The surface this antibody Fv covers on Helicobacter ZapA, a cell division protein, centres on the end of a helix and the acidic, polar loop that follows it.

Target sequence: MDNILRVCIVGRHYDIPTQEISQETLISLNHLIDENQNINPKDLLQAFLEASEISNTLKTTIQKANQILESNKNP

Starting binder: VH: EVQLVESGGGLVQPGRSLKLSCLASGSTSSISTSKWIRQAPGKGLEWVASIKSSNGNTYYADTVKGRFTISRDNARNTLYLQMTSLRSEDTALYYCAAFRVGVSGKQETFWGPGTVVTVSS VL: EIVLTQSPTTMAASPGEKVTLNCLASSSVYSITWYQQKSGASPKLWIYGTSNLASGVPNRFSGSGSGTSYSLAISSMEAEDVATYYCLHLSSNNVYTFGAGTKLELK

This is the structural model for those sequences.
Amino acid sequence: MDNILRVCIVGRHYDIPTQEISQETLISLNHLIDENQNINPKDLLQAFLEASEISNTLKTTIQKANQILESNKNP
Amino acid sequence: EVQLVESGGGLVQPGRSLKLSCLASGSTSSISTSKWIRQAPGKGLEWVASIKSSNGNTYYADTVKGRFTISRDNARNTLYLQMTSLRSEDTALYYCAAFRVGVSGKQETFWGPGTVVTVSS
Amino acid sequence: EIVLTQSPTTMAASPGEKVTLNCLASSSVYSITWYQQKSGASPKLWIYGTSNLASGVPNRFSGSGSGTSYSLAISSMEAEDVATYYCLHLSSNNVYTFGAGTKLELK
Repeated sequence: MDNILRVCIVGRHYDIPTQEISQETLISLNHLIDENQNINPKDLLQAFLEASEISNTLKTTIQKANQILESNKNP
Repeated sequence: EVQLVESGGGLVQPGRSLKLSCLASGSTSSISTSKWIRQAPGKGLEWVASIKSSNGNTYYADTVKGRFTISRDNARNTLYLQMTSLRSEDTALYYCAAFRVGVSGKQETFWGPGTVVTVSS
Repeated sequence: EIVLTQSPTTMAASPGEKVTLNCLASSSVYSITWYQQKSGASPKLWIYGTSNLASGVPNRFSGSGSGTSYSLAISSMEAEDVATYYCLHLSSNNVYTFGAGTKLELK
């Protein structure tokens, strides 16, 4: 059954349902899995911080674009 | 499918330097770890160095730390091993290897045929 | 640093015999990987995560173990199984350690 990705983090197993995860996210997750079927916690934290910074940048960009659109709507 | 081909091996004197190359072709974008592994004549496998695609971090066996440098040129799909201060115990067949988790979740590895390095007076 | 001790160093088996190759770790590990290397060829991933067969590996092969004691078993020896088998561990510090190998021969 290919709907579950099982990973190990510090000796504990986690089952990740994959049906609601994009292909890009699965590829990124697979890059973190090593030959022991483990994800290193430091690598995972680094990946989270990077993804969070990108997300925050995108939110700021969208807010700026909406501001411009509202300005043009009420000149 | 990934194909790996090593080059740059040869006969060198102790104390000299040599740079190995490993050209990758095929579906290389999903490779998560690239490695150099060596095998001395009639002996077992020994890991030398590895580099992770996700963050560029490099790792070395204690026997080569400070003398060998692993690096990767993504534009050329080429993995390198710069070897300095070579010793007779570095004599081996040097393999390039690549690791990924495939789409099915199964581990996949790819190995080149190796390039021979001989360090002798 | 983890040391992997493989035993026996060399083993011979007749066709149809059960074969067990051992890998002992110097301290507890979470999993072991096995490679097969035939004479004159590059190694091939054989078993990963202790018990998962790599693609193309016959079902007569199995892997098992926990803690410090791991094994690769062949339920019925065949001529094509002649090879050297290496166990491998990847540490949390990203250090790869191979055992010295077990050479499996046909009796």

All structures and effects on binding here are a model's predictions, presumably reasonable but not measured. Binder residues are marked heavy or light and numbered sequentially along each chain, not by an antibody scheme. Each variant is made from the incumbent, the best design so far.

Problem: Heavy G102 grazes target N30, while light Y96 lies against target E35 and hydrogen-bonds to it. Do heavy G102->Y and light Y96->R give better predicted affinity than the incumbent has?

Solution: No, poorer predicted affinity. The variant has no reliable placement. Arginine might seem a natural partner for glutamate, but it may not replace the tyrosine's fit; either edit could be responsible.

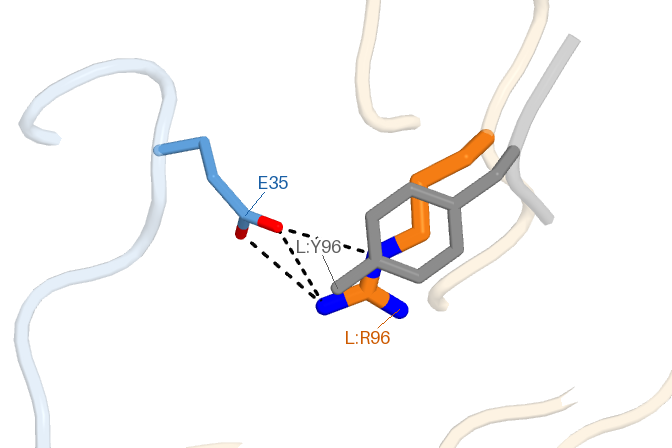
Light Y96->R beside target E35, with the old side chain gray, the new one orange and the target blue. Only one of the repeated predictions is pictured each time, with dashes for its possible hydrogen bonds; the text counts only contacts that most of the models share.

Problem: Heavy V101 rests on target N30 and I33; heavy Q107 hydrogen-bonds to target Q37 and the E35 backbone. Is the variant with heavy V101->H and Q107->R expected to outperform the incumbent?

Solution: No, it is expected to underperform. Its position is uncertain, though the larger side chains plausibly disturb the fit along the target loop.

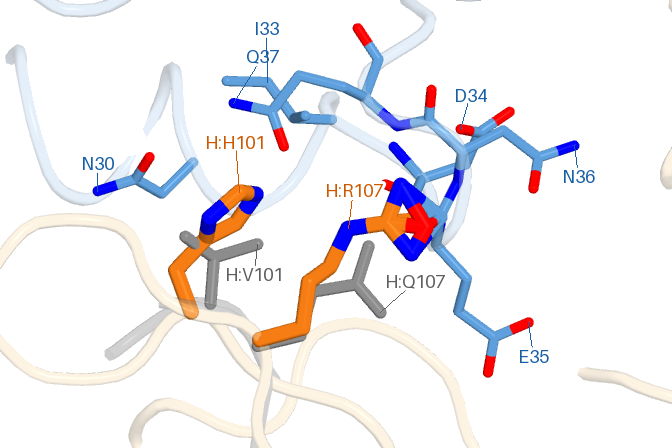
Heavy Q107->R and V101->H with target N30 and I33 through Q37.

Problem: Heavy Q107 holds target E35 and Q37. Light L90 touches target D34 and hydrogen-bonds through its backbone to target N36. What is the expected binding outcome of heavy Q107->W with light L90->I?

Solution: Likely impaired relative to the incumbent. No dependable arrangement emerges. Losing the glutamine's hydrogen bonds is one possible cause.

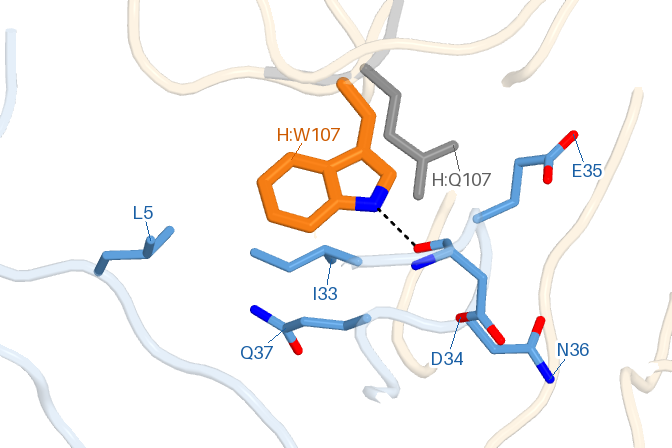
Heavy Q107->W with target L5 and I33 through Q37.

Problem: Heavy I31 and G102 only brush target H31 and N30, respectively. With heavy I31->Y and G102->Y, is the variant predicted to bind more tightly than the incumbent?

Solution: No, less tightly in the prediction. Its contacts cannot be trusted, so the reason is unclear; there may be too little room for the rings.

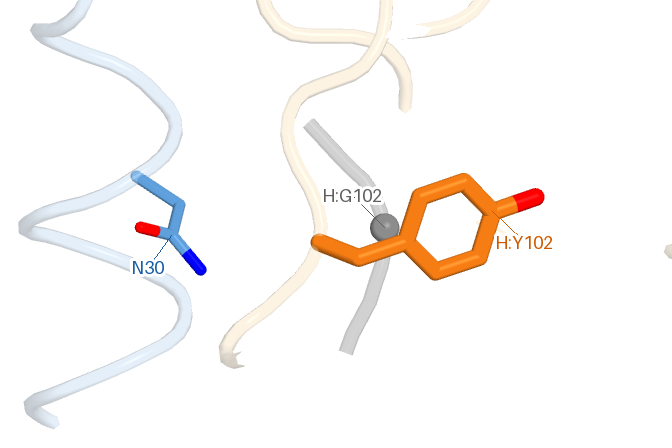
Heavy G102->Y beside target N30.

Problem: Heavy S32 touches target H31, heavy K35 forms a salt bridge with target E35, and light L90 meets target D34 and N36. Do heavy S32->L, heavy K35->R and light L90->R improve modelled affinity?

Solution: No, modelled affinity falls, and the binder finds no clear seat. Arginines suit an acidic loop in charge, but these three larger residues may not suit it in shape.

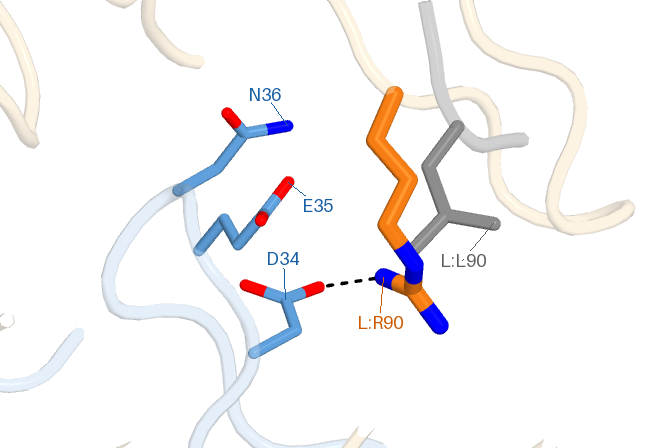
Light L90->R with target D34, E35 and N36.

Problem: Heavy Q107 bonds to target E35 and Q37. Light Y48, in the framework, skims target Q37, and light G49 skims target E35. Is it fair to expect heavy Q107->K with light Y48->I and G49->L to beat the incumbent?

Solution: It is not; predicted binding is weaker, with no settled pose. Another replacement of heavy Q107 accompanies a loss, which suggests that its amide matters, although none was made alone.

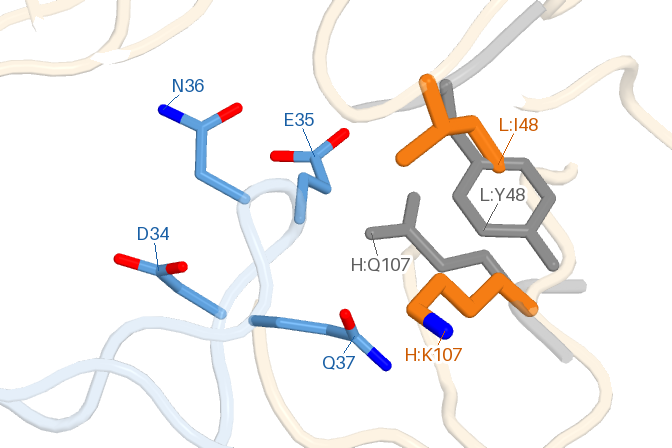
Heavy Q107->K and light Y48->I with target D34 through Q37.

Problem: Heavy F99 covers target D34 and E35, light Y30 touches target G11, and light L90 meets target D34 and N36. How is binding expected to respond to heavy F99->N with light Y30->W and L90->W?

Solution: It is likely impaired, so the starting design remains the incumbent. The new contacts are unresolved. Removing the phenyl ring may cost packing, or the tryptophans may be too bulky.

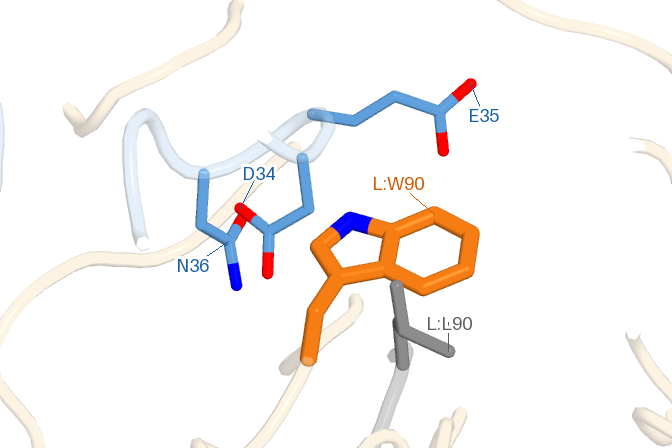
Light L90->W with target D34, E35 and N36.

Problem: Heavy K52 forms a salt bridge with target D43, and light L90 sits against target D34 while bonding to N36. Are heavy K52->S and light L90->F predicted to make the Fv bind more tightly?

Solution: Yes, far more tightly by prediction, and both edits carry forward. Heavy S52 has no steady partner, but light F90 spreads across target D34, E35 and N36, keeping the backbone bond. The binder shifts: heavy S29 reaches target I27, heavy S32 trades packing against target H31 for hydrogen bonds to the N30 and I33 backbones, and heavy V101 moves its packing to target L5 and Q37. The flat ring may fit the loop better, and releasing the salt bridge may permit the shift; their shares cannot be separated.

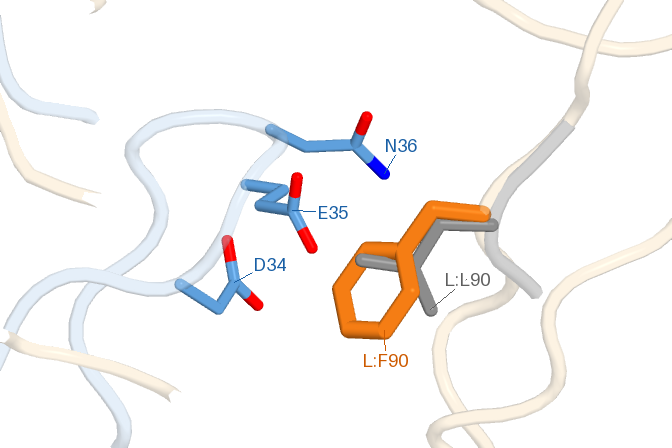
Light L90->F with target D34, E35 and N36, the old binder laid onto the new pose.

Problem: Heavy V101 contacts target L5, N30 and Q37, heavy G105 grazes target I4 and L5, and light F90 spans target D34 through N36. Do heavy V101->K, heavy G105->Q and light F90->L give better computed affinity?

Solution: No, far poorer computed affinity, without a credible placement. This fits a role for the phenyl ring, although either heavy edit could also disrupt the interface.

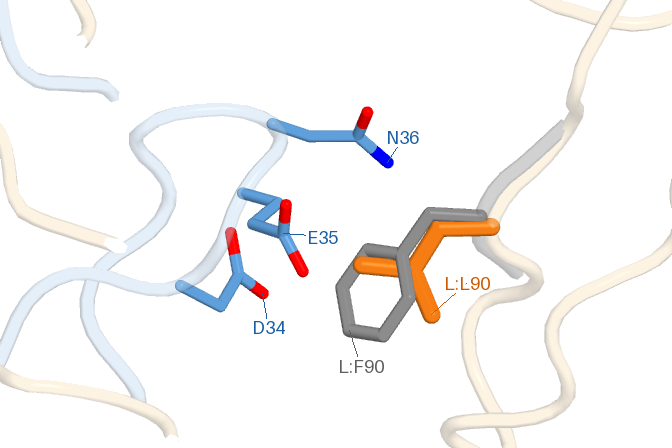
Light F90->L with target D34, E35 and N36, the variant laid onto the earlier design's pose.

Problem: Light F90 lies along target D34 through N36, and light Y96 hydrogen-bonds to target E35. Should we expect light F90->A with Y96->L to outperform the incumbent?

Solution: No, the variant underperforms in the model. Light A90 keeps only the backbone bond to target N36, and light L96 hardly reaches target E35. New heavy-chain packing against target N30, H31 and E35 apparently cannot make up for the missing rings and a lost contact with target I27.

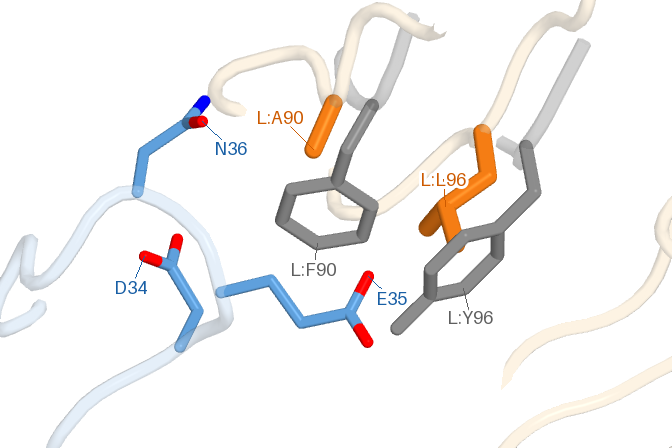
Light F90->A and Y96->L with target D34, E35 and N36.

Problem: Heavy S29 contacts target I27 and H31. Heavy S54 touches target L32 and hydrogen-bonds to target D43 and the H31 backbone, while light Y48 brushes target Q37. What is expected of heavy S29->K, heavy S54->T and light Y48->L?

Solution: Binding is likely much impaired. No trustworthy contacts explain why. Threonine's branch close to the backbone might fit badly, but the lysine and the framework edit are also suspects.

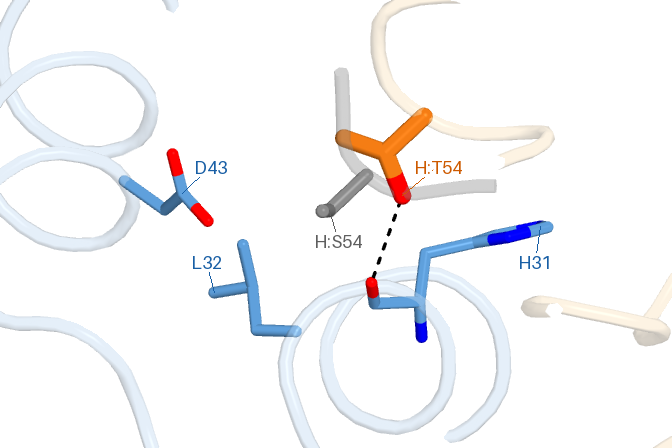
Heavy S54->T with target H31, L32 and D43.

Problem: Heavy S29 meets target I27 and H31, heavy S52 lacks a stable contact, and heavy S54 meets target H31, L32 and D43. With heavy S29->E, S52->R and S54->Y, is the variant modelled to bind more tightly?

Solution: Yes, more tightly in the model, and it becomes the incumbent. Heavy E29 keeps the serine's contacts. Heavy R52 hydrogen-bonds to the target backbone at H31 and I33 and leans on D34. Heavy Y54 nestles against target H31, L32, D43 and A47, bonding to the backbones of the last two. Together these additions probably outweigh the hydrogen bonds lost from heavy S32 to target N30 and from heavy N55 to target D43.

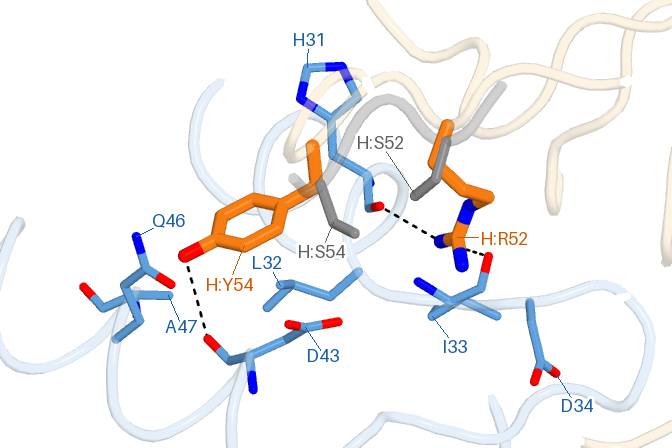
Heavy S54->Y and S52->R with target H31 through D34, D43, Q46 and A47.

Problem: Heavy S30 rests on target I27 and N30, heavy N55 grazes target D43, and heavy G105 skims target I4, L5 and Q37. Do heavy S30->L, N55->L and G105->N raise predicted affinity?

Solution: No, predicted affinity is about equal, and the incumbent stays. Heavy L30 adds target L26, and heavy L55 brushes target Q46. Heavy N105 lies against target L5 and R6, hydrogen-bonding to Q37 and the R6 backbone. However, backbone bonds from heavy V101 to target N30 and heavy V103 to target T18 disappear, perhaps cancelling the gains.

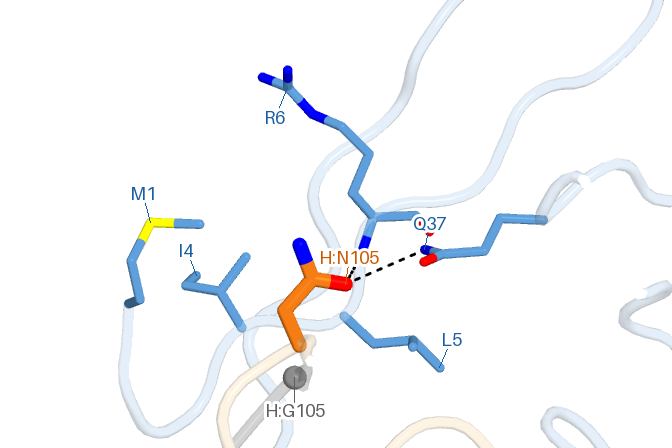
Heavy G105->N with target M1, I4, L5, R6 and Q37.

Problem: Heavy Y54 sits among target H31, L32, D43 and A47, with hydrogen bonds to the target backbone. Heavy S104 grazes target N3 and I4, and heavy G105 grazes target I4, L5 and Q37. Is the variant with heavy Y54->F, S104->G and G105->N predicted to outperform the incumbent?

Solution: Yes, it is predicted to do so, and all three edits are kept. Heavy F54 gives up the hydrogen bonds but retains the packing and adds target Q46. Heavy G104 only brushes target D2 and I4, while heavy N105 again engages target L5, R6 and Q37. Heavy S30 loses target I27, and heavy V103 loses target T18. Since the asparagine brought no net gain in different company, the benefit may come from the phenylalanine, the glycine's flexibility or the combination.

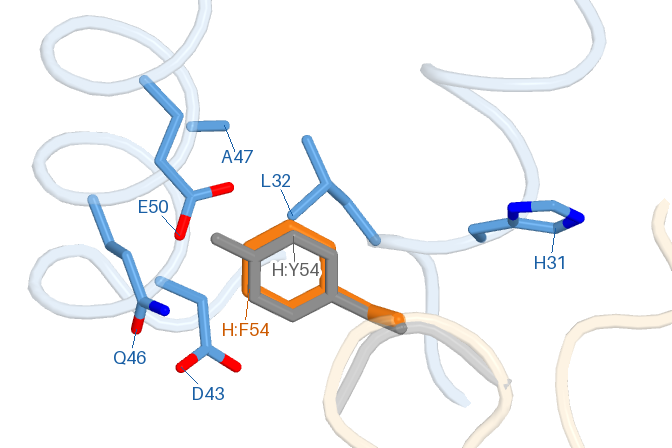
Heavy Y54->F with target H31, L32, D43, Q46, A47 and E50.

Problem: Heavy S32 touches target H31 and bonds to the I33 backbone, heavy N105 holds target L5, R6 and Q37, and light Y30 has no lasting contact. What binding outcome is expected from heavy S32->T, heavy N105->D and light Y30->T?

Solution: Likely greatly impaired. Heavy T32 loses the bond to target I33, as does heavy R52. Heavy D105 keeps target L5 and the R6 backbone bond but loses the R6 packing and the Q37 bond. Light T30 stays unengaged, and heavy E29 and S30 lose packing on the helix. Plausibly, the added methyl and the swap of an amide for a charge upset closely fitted hydrogen bonds.

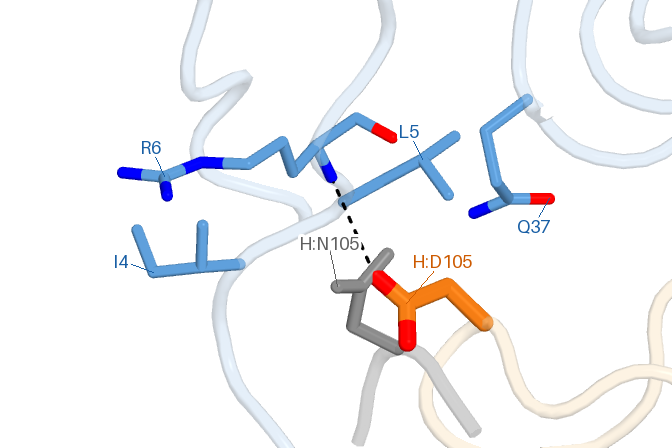
Heavy N105->D with target I4, L5, R6 and Q37.

The best design carries heavy S29->E, K52->R, S54->F, S104->G and G105->N with light L90->F, and is predicted to bind far better than the start.

Final sequence: VH: EVQLVESGGGLVQPGRSLKLSCLASGSTESISTSKWIRQAPGKGLEWVASIRSFNGNTYYADTVKGRFTISRDNARNTLYLQMTSLRSEDTALYYCAAFRVGVGNKQETFWGPGTVVTVSS VL: EIVLTQSPTTMAASPGEKVTLNCLASSSVYSITWYQQKSGASPKLWIYGTSNLASGVPNRFSGSGSGTSYSLAISSMEAEDVATYYCLHFSSNNVYTFGAGTKLELK

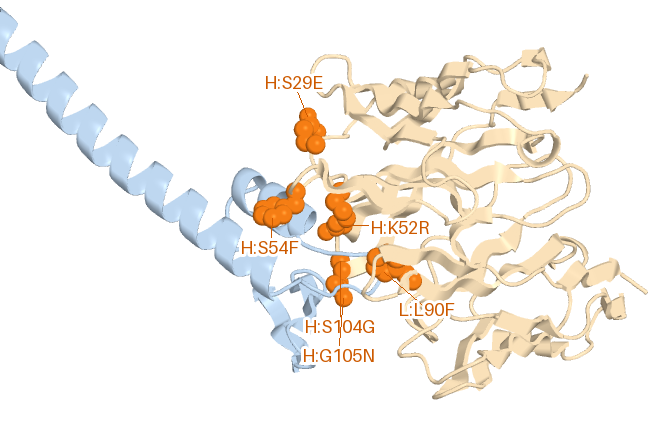
The whole final complex, with the target pale blue, the binder pale orange and side chains that differ from the start as orange spheres.

For this target, the predictions favor aromatic rings over the D34 to N36 loop, supplied by light F90, light Y96 and heavy F99. Polar partners complete that patch: heavy K35 pairs with target E35, and the heavy Q107 amide bonds to target E35 and Q37. At the helices, they favor a phenyl ring at heavy 54, with a small serine at heavy 32 and an arginine at heavy 52 bonding to target backbone. Toward the target strand at L5 and R6, they favor compact heavy V101 and a neutral amide at heavy 105, next to a glycine.

The predictions discourage replacing heavy Q107 or light Y96, shrinking light F90, putting threonine at heavy 32 or 54 or aspartate at heavy 105, and adding positive charge merely because the loop is acidic. Because every variant combines edits, each of these preferences remains an inference.